# Mutating a nanobody against a Tumebacillus VOC domain protein

The target is a VOC domain-containing protein from Tumebacillus, and the sequence shown may be just one domain of it. The site spans a helix, neighbouring strands and their adjoining loops. The binder is a 125-residue nanobody. All structures and binding outcomes here come from computer prediction, not from measurement.

Target sequence: MAQKTKFKGAIPLIMVEDLDAAMTFYTEKLGFNVAFVSEWEYNGVERDGVQLHLGKDKANPVTPHGVHLYFHVESVDALREEFLASGAITEEVKVVDQPYGNRELYVSDPFGYQIGFYE

Starting nanobody: QVQLVESGGGVVQTGDSLMLSCTVSGHISGVFAVGWFRQTPRKQREFVAAIITKSGLKIYGNSVKGRFTVSRDNAKNMVYLRMNSLKPEDTAVYFCAVSFRKFVPVNDPDEYDYWGQGTQVTVSS

Residues are numbered sequentially along each chain, not by an antibody scheme. At the start, the binder's CDR3 runs alongside target residues Phe36 to Trp40. CDR1 meets the same stretch, CDR2 reaches target Met23, Val34 and Val37, and framework residues Asn62 and Lys65 hydrogen-bond to target Asn33.

Each round mutates the parent sequence, meaning the best design so far, and is judged against it. Mutations are always in the binder.

## Round 1: Glu111Gln

Should Glu111Gln be made, recognition of the target is predicted to continue essentially unaltered. Neither side chain makes lasting target contact from this CDR3 position. Elsewhere, the salt bridge between binder Lys102 and target Glu39 disappears, which suggests that this charge pair contributes little. The parent sequence stays.

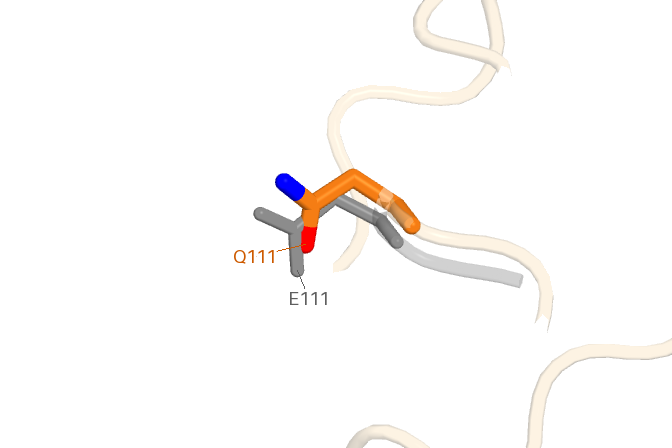
Glu111Gln, with no target residue near enough to draw; in all close-ups the old side chain is gray, the new one orange and target residues blue. Here and below, any dashes link polar atoms that lie close in one sampled model; the discussion ignores those that don't recur across predictions.

## Round 2: Val104Gly

The Val104Gly mutation compromises predicted affinity and is dropped. In CDR3, Val104 forms a backbone-to-backbone hydrogen bond with target Val37, whereas the mutant has no reliable placement on the target. Glycine can make the same bond, but its flexibility probably makes the required shape costlier to hold.

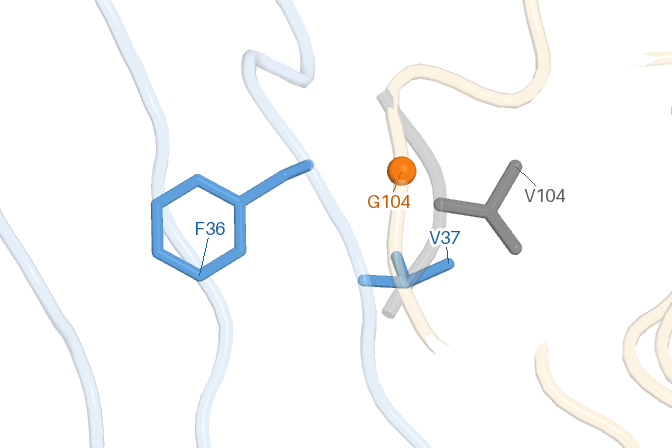
Val104Gly beside target Phe36 and Val37.

## Round 3: Leu57Ile/Ile59Phe

The way I see it, Leu57Ile/Ile59Phe is a predicted loss for binding, so the parent sequence stands. In CDR2, Leu57 rests against target Met23 and Ile59 against target Val34. Both replacements remain hydrophobic, yet the complex becomes uncertain. Shape may matter here, though we cannot tell which mutation is responsible.

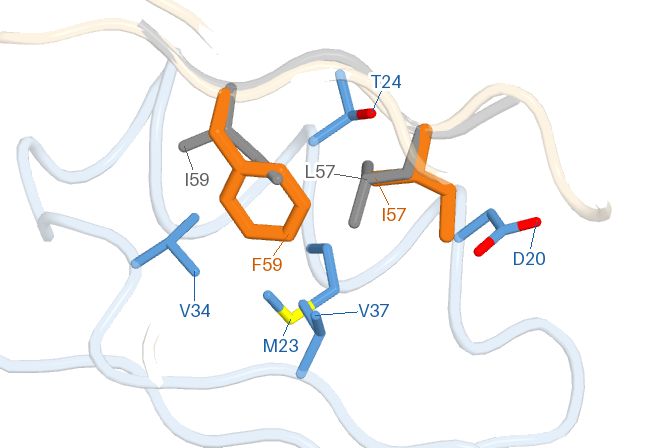
Leu57Ile/Ile59Phe laid onto the parent's pose, near target Asp20, Met23, Thr24, Val34 and Val37.

## Round 4: Leu57Tyr

Should Leu57Tyr be made, recognition is expected to deteriorate. The parent's leucine meets Met23 on the target helix, but with tyrosine no convincing binding arrangement emerges. A long, rigid ring may fit poorly where a compact aliphatic group sits comfortably. Leucine stays.

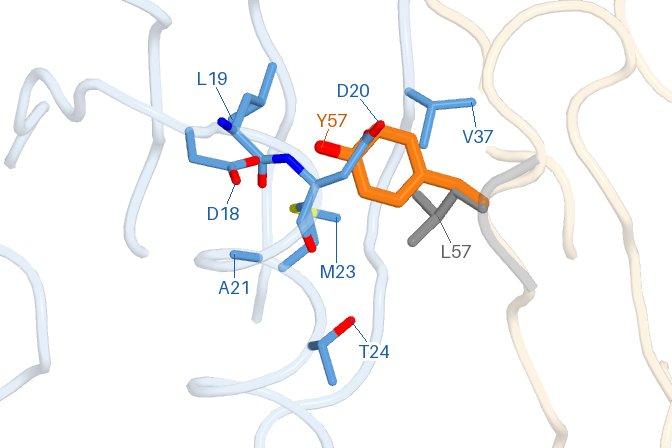
Leu57Tyr overlaid on the parent's pose, with nearby target residues including Asp20, Met23 and Thr24.

## Round 5: Val104Ala

The Val104Ala mutation lowers computed affinity and is set aside. Alanine is less flexible than glycine, but again the model cannot place the binder with confidence. Both results suggest that valine's branched side chain, which favors an extended backbone, supports the hydrogen bond to target Val37.

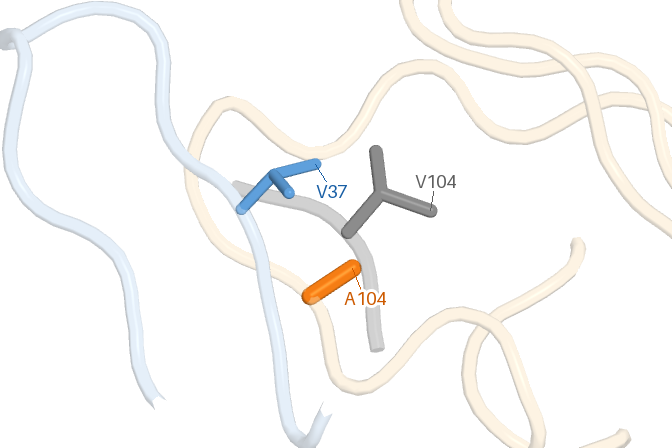
Val104Ala next to target Val37.

## Round 6: Leu57Asp

As I read it, Leu57Asp is a loss for modelled binding and is not kept. Leucine's contact with target Met23 gives way to an unsettled complex. A carboxylate is a poor partner for methionine and may also be repelled by target Asp20. Together with the tyrosine result, this suggests a need for both nonpolar character and suitable shape.

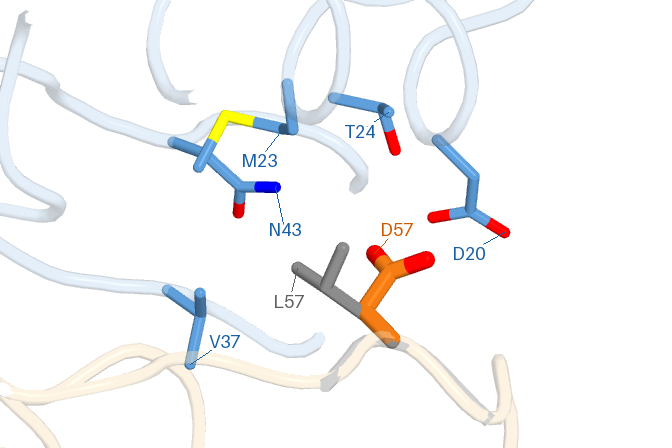
Leu57Asp placed on the parent's pose, near target Asp20, Met23 and Thr24.

## Round 7: Phe32Tyr

Should Phe32Tyr be made, predicted recognition declines. The binder's Phe32, in CDR1, lies across target Val37, Ser38 and Glu39, while the tyrosine variant finds no dependable position. The only addition is a hydroxyl, which may lack room or a hydrogen-bonding partner. Phenylalanine is retained.

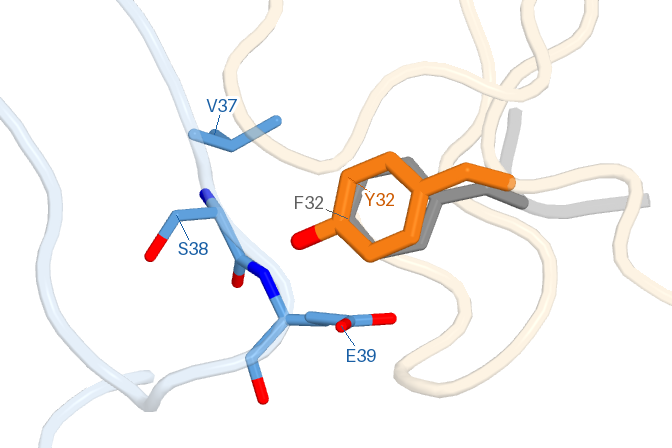
Phe32Tyr alongside target Val37, Ser38 and Glu39.

## Round 8: Lys102Val

The Lys102Val mutation weakens predicted affinity and is discarded. This CDR3 lysine leans on target Glu39 and Trp40, and joins Glu39 through both a backbone hydrogen bond and a salt bridge. With valine, the docking is doubtful. Since the salt bridge seemed dispensable in round 1, the greater loss may be lysine's long hydrocarbon stem.

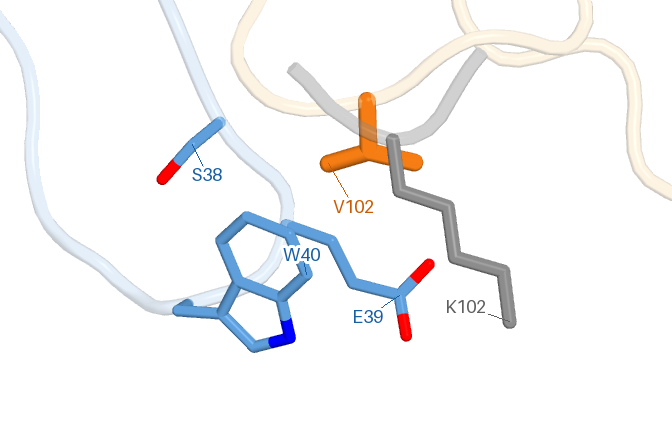
Lys102Val superimposed on the parent's pose, by target Ser38, Glu39 and Trp40.

## Round 9: Ser55Asp

To my eye, Ser55Asp is a predicted setback for binding. Ser55, in CDR2, only grazes target Asp20, yet replacing it leaves the binder without a trustworthy placement. Bringing a larger, negatively charged group up to another carboxylate is a plausible cause. The parent sequence is unchanged.

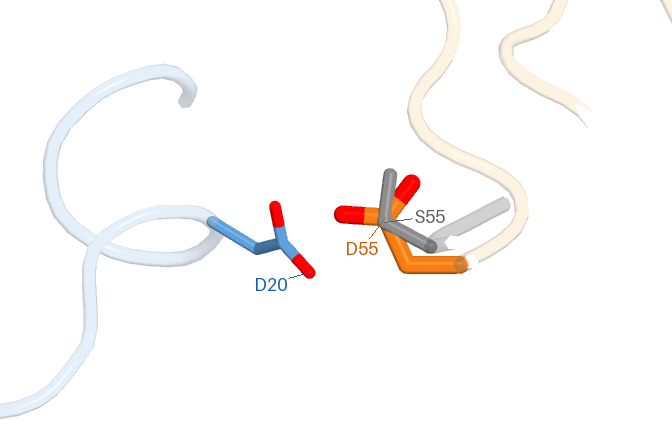
Ser55Asp laid onto the parent's pose, near target Asp20.

## Round 10: Ile59Met/Phe103Trp

Should Ile59Met/Phe103Trp be made, recognition is predicted to suffer, and neither mutation is carried forward. Ile59 covers target Val34, while Phe103 in CDR3 nestles against target Phe36, Ser38 and Trp40. The mutant yields no credible complex. Methionine's flexibility or tryptophan's bulk could be responsible, but the pairing prevents us from separating them.

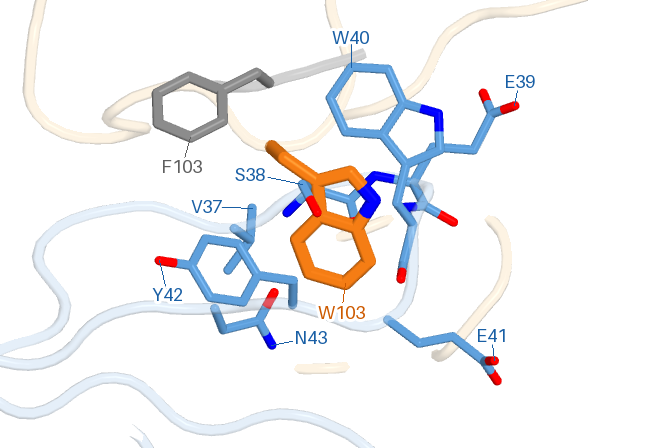
The Phe103Trp part of the pair, overlaid on the parent's pose beside target residues Val37 through Asn43.

## Round 11: Phe103Pro

The Phe103Pro mutation reduces expected affinity and is rejected. The ring that meets target Phe36, Ser38 and Trp40 is gone, and the binder's position becomes unclear. Proline offers much less surface and may also bend CDR3 between residues 102 and 104, which both bond to the target's backbone.

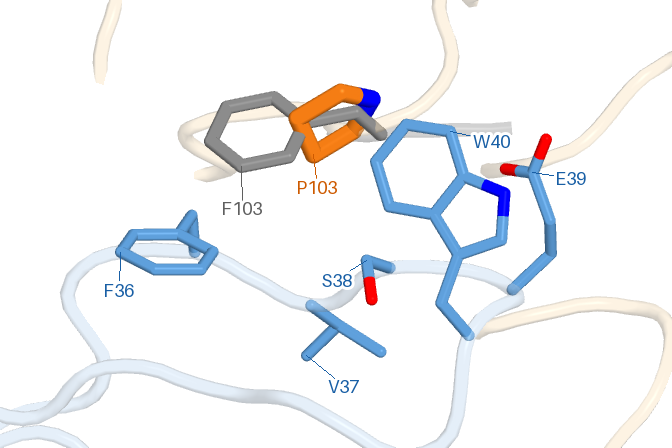
Phe103Pro beside target residues Phe36 through Trp40.

## Round 12: Val106Ile

The way I see it, Val106Ile is a predicted gain for binding. In CDR3, Val106 only skims target Val34, Ala35 and Val37. Isoleucine settles against Val34 and forms a backbone-to-backbone hydrogen bond with Ala35. Its extra carbon may help seat the loop along the target strand. This variant becomes the parent sequence.

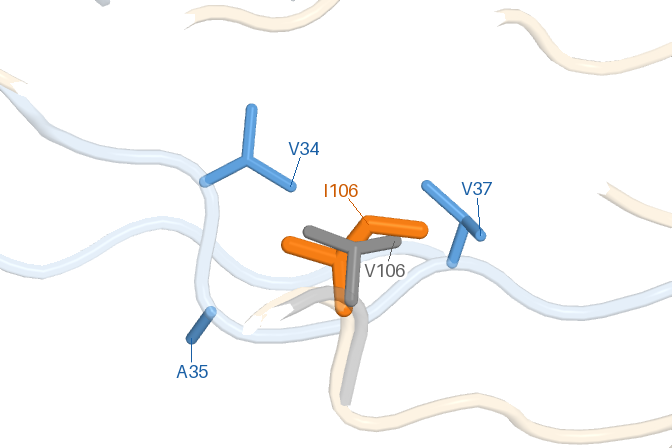
Val106Ile with target Val34, Ala35 and Val37.

## Round 13: Pro105Glu

Should Pro105Glu be made, modelled recognition stays about the same. Proline at this CDR3 position brushes target Ala35 and Phe36, and glutamate does no more. Proline's rigid ring therefore seems unnecessary, while a charge has little to gain from these nonpolar neighbours. The parent sequence keeps Pro105.

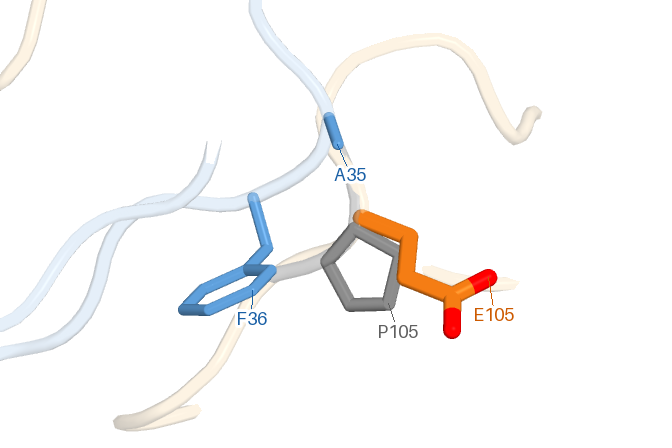
Pro105Glu near target Ala35 and Phe36.

## Round 14: Phe103Ile

The Phe103Ile mutation compromises predicted affinity and is not adopted. Isoleucine reaches the same target residues as phenylalanine, namely Phe36, Ser38 and Trp40, so the contacts alone do not explain the decline. A flat ring probably fits these aromatic neighbours better, which also agrees with the proline result.

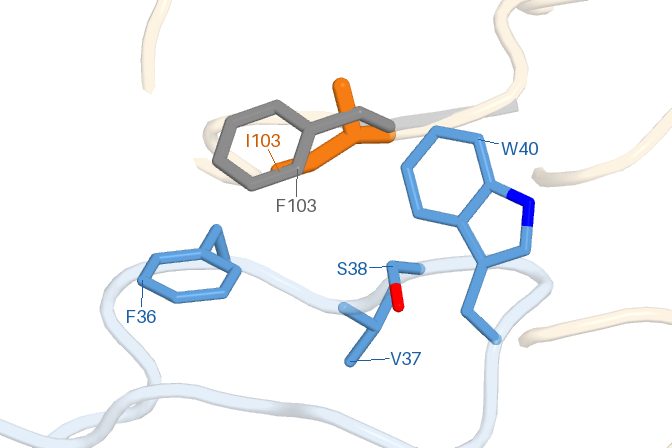
Phe103Ile among target Phe36, Val37, Ser38 and Trp40.

## Round 15: Ser55Tyr

In my reading, Ser55Tyr is a large predicted loss for binding. Serine lies lightly against target Asp20, whereas tyrosine hydrogen-bonds to the backbone of target Glu39 and touches Glu41. These partners belong to a different part of the site, so the bulky ring may force a rearrangement. New contacts need not mean a better design, and serine stays.

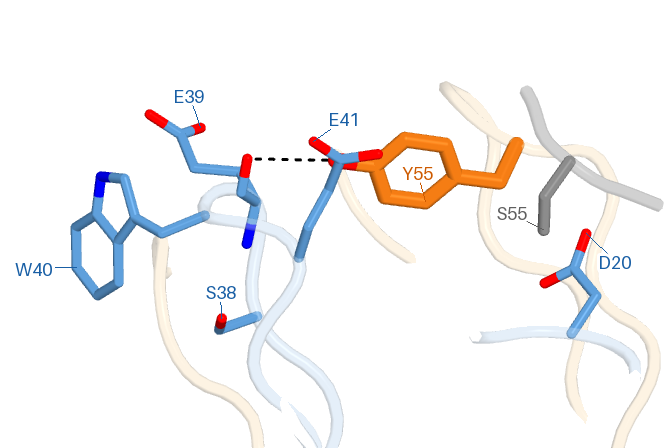
Ser55Tyr with target Asp20 and residues Ser38 through Glu41.

## Round 16: Pro105Tyr

Should Pro105Tyr be made, recognition is predicted to improve. Where proline has only glancing contact with target Ala35 and Phe36, tyrosine lies firmly against Phe36. Binder Phe103 also gains contact with target Tyr42. Because glutamate made little difference here, the benefit probably comes from the aromatic ring more than from removing proline. Tyr105 joins Ile106 in the parent sequence.

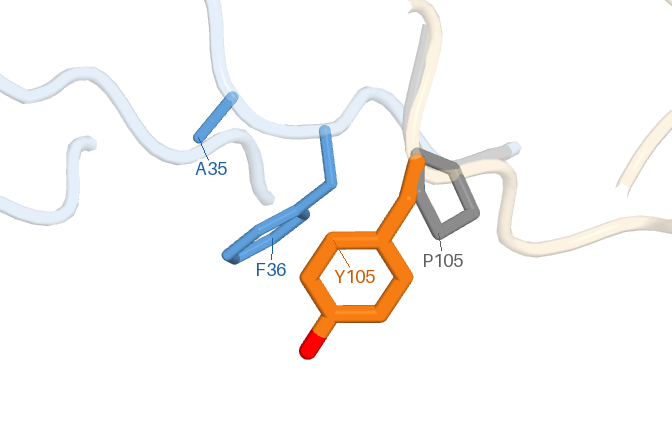
Pro105Tyr beside target Ala35 and Phe36.

## Round 17: Ala33Leu/Ile106Val

The Ala33Leu/Ile106Val pair boosts predicted affinity and becomes the parent sequence. In CDR1, Ala33 has no persistent target contact, and leucine just reaches target Val37. Position 106 returns to valine but keeps the Val34 contact and Ala35 backbone bond, so these do not require isoleucine in this setting.

Elsewhere, binder Ser55 gains a hydrogen bond to target Asp20, and binder Lys65 gains bonds to the backbone of target Thr27 and Phe32. The whole nanobody may be seated slightly differently, but neither mutation can be credited alone.

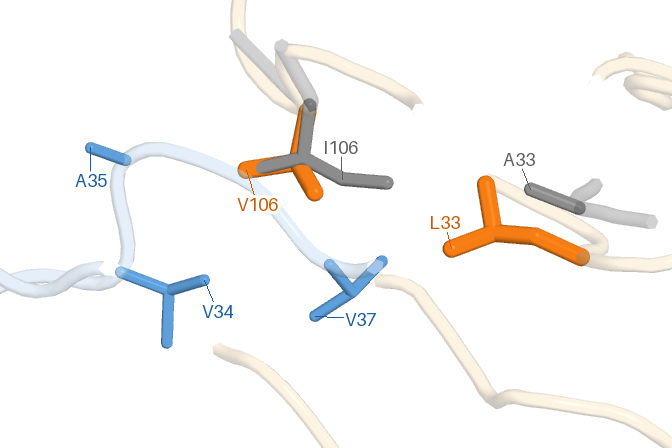
Ala33Leu/Ile106Val near target Val34, Ala35 and Val37.

## The resulting design

Best sequence overall: QVQLVESGGGVVQTGDSLMLSCTVSGHISGVFLVGWFRQTPRKQREFVAAIITKSGLKIYGNSVKGRFTVSRDNAKNMVYLRMNSLKPEDTAVYFCAVSFRKFVYVNDPDEYDYWGQGTQVTVSS

This design differs from the start only by Ala33Leu and Pro105Tyr, since Val106Ile is reversed. Its predicted binding is far better than the starting nanobody's, although the modelled interface carries only moderate confidence.

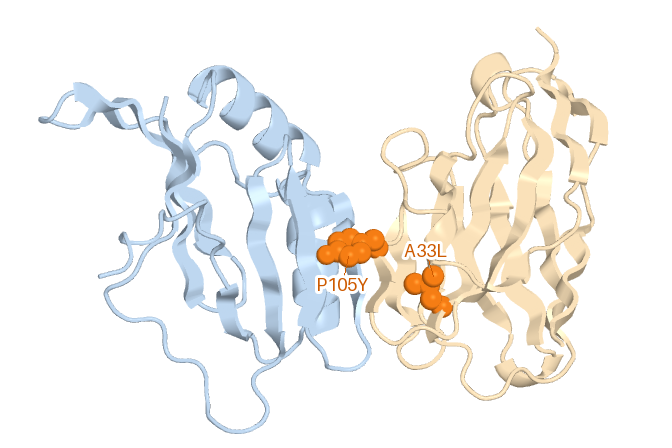
The whole final complex, with the target pale blue, the binder pale orange and the side chains that differ from the start as orange spheres.

## What this target wants from a binder

The predictions favor a CDR3 that pairs with the target's backbone, with binder Lys102 bonding to Glu39, Val104 to Val37 and Val106 to Ala35. They prefer a long side chain at 102 and a branched one at 104, while 106 can hold valine or isoleucine. The target's aromatic patch suits rings: binder Phe103 against Phe36, Trp40 and Tyr42, and binder Tyr105 against Phe36.

Around this core, the models favor binder Phe32 and Ile52 over target Val37, Leu57 against target Met23, and Ile59 against target Val34, although 52 is never varied and 59 changes only in pairs. Leu33 is supported only together with the return to Val106. At the edge, a small, neutral Ser55 suits target Asp20, and framework Lys65 bonds to target Thr27, Phe32 and Asn33.

The predictions argue against acidic or bulky aromatic residues at binder positions 55 and 57, a hydroxyl on the ring at 32, shortening 102 or 104, and giving up the aromatic ring at 103.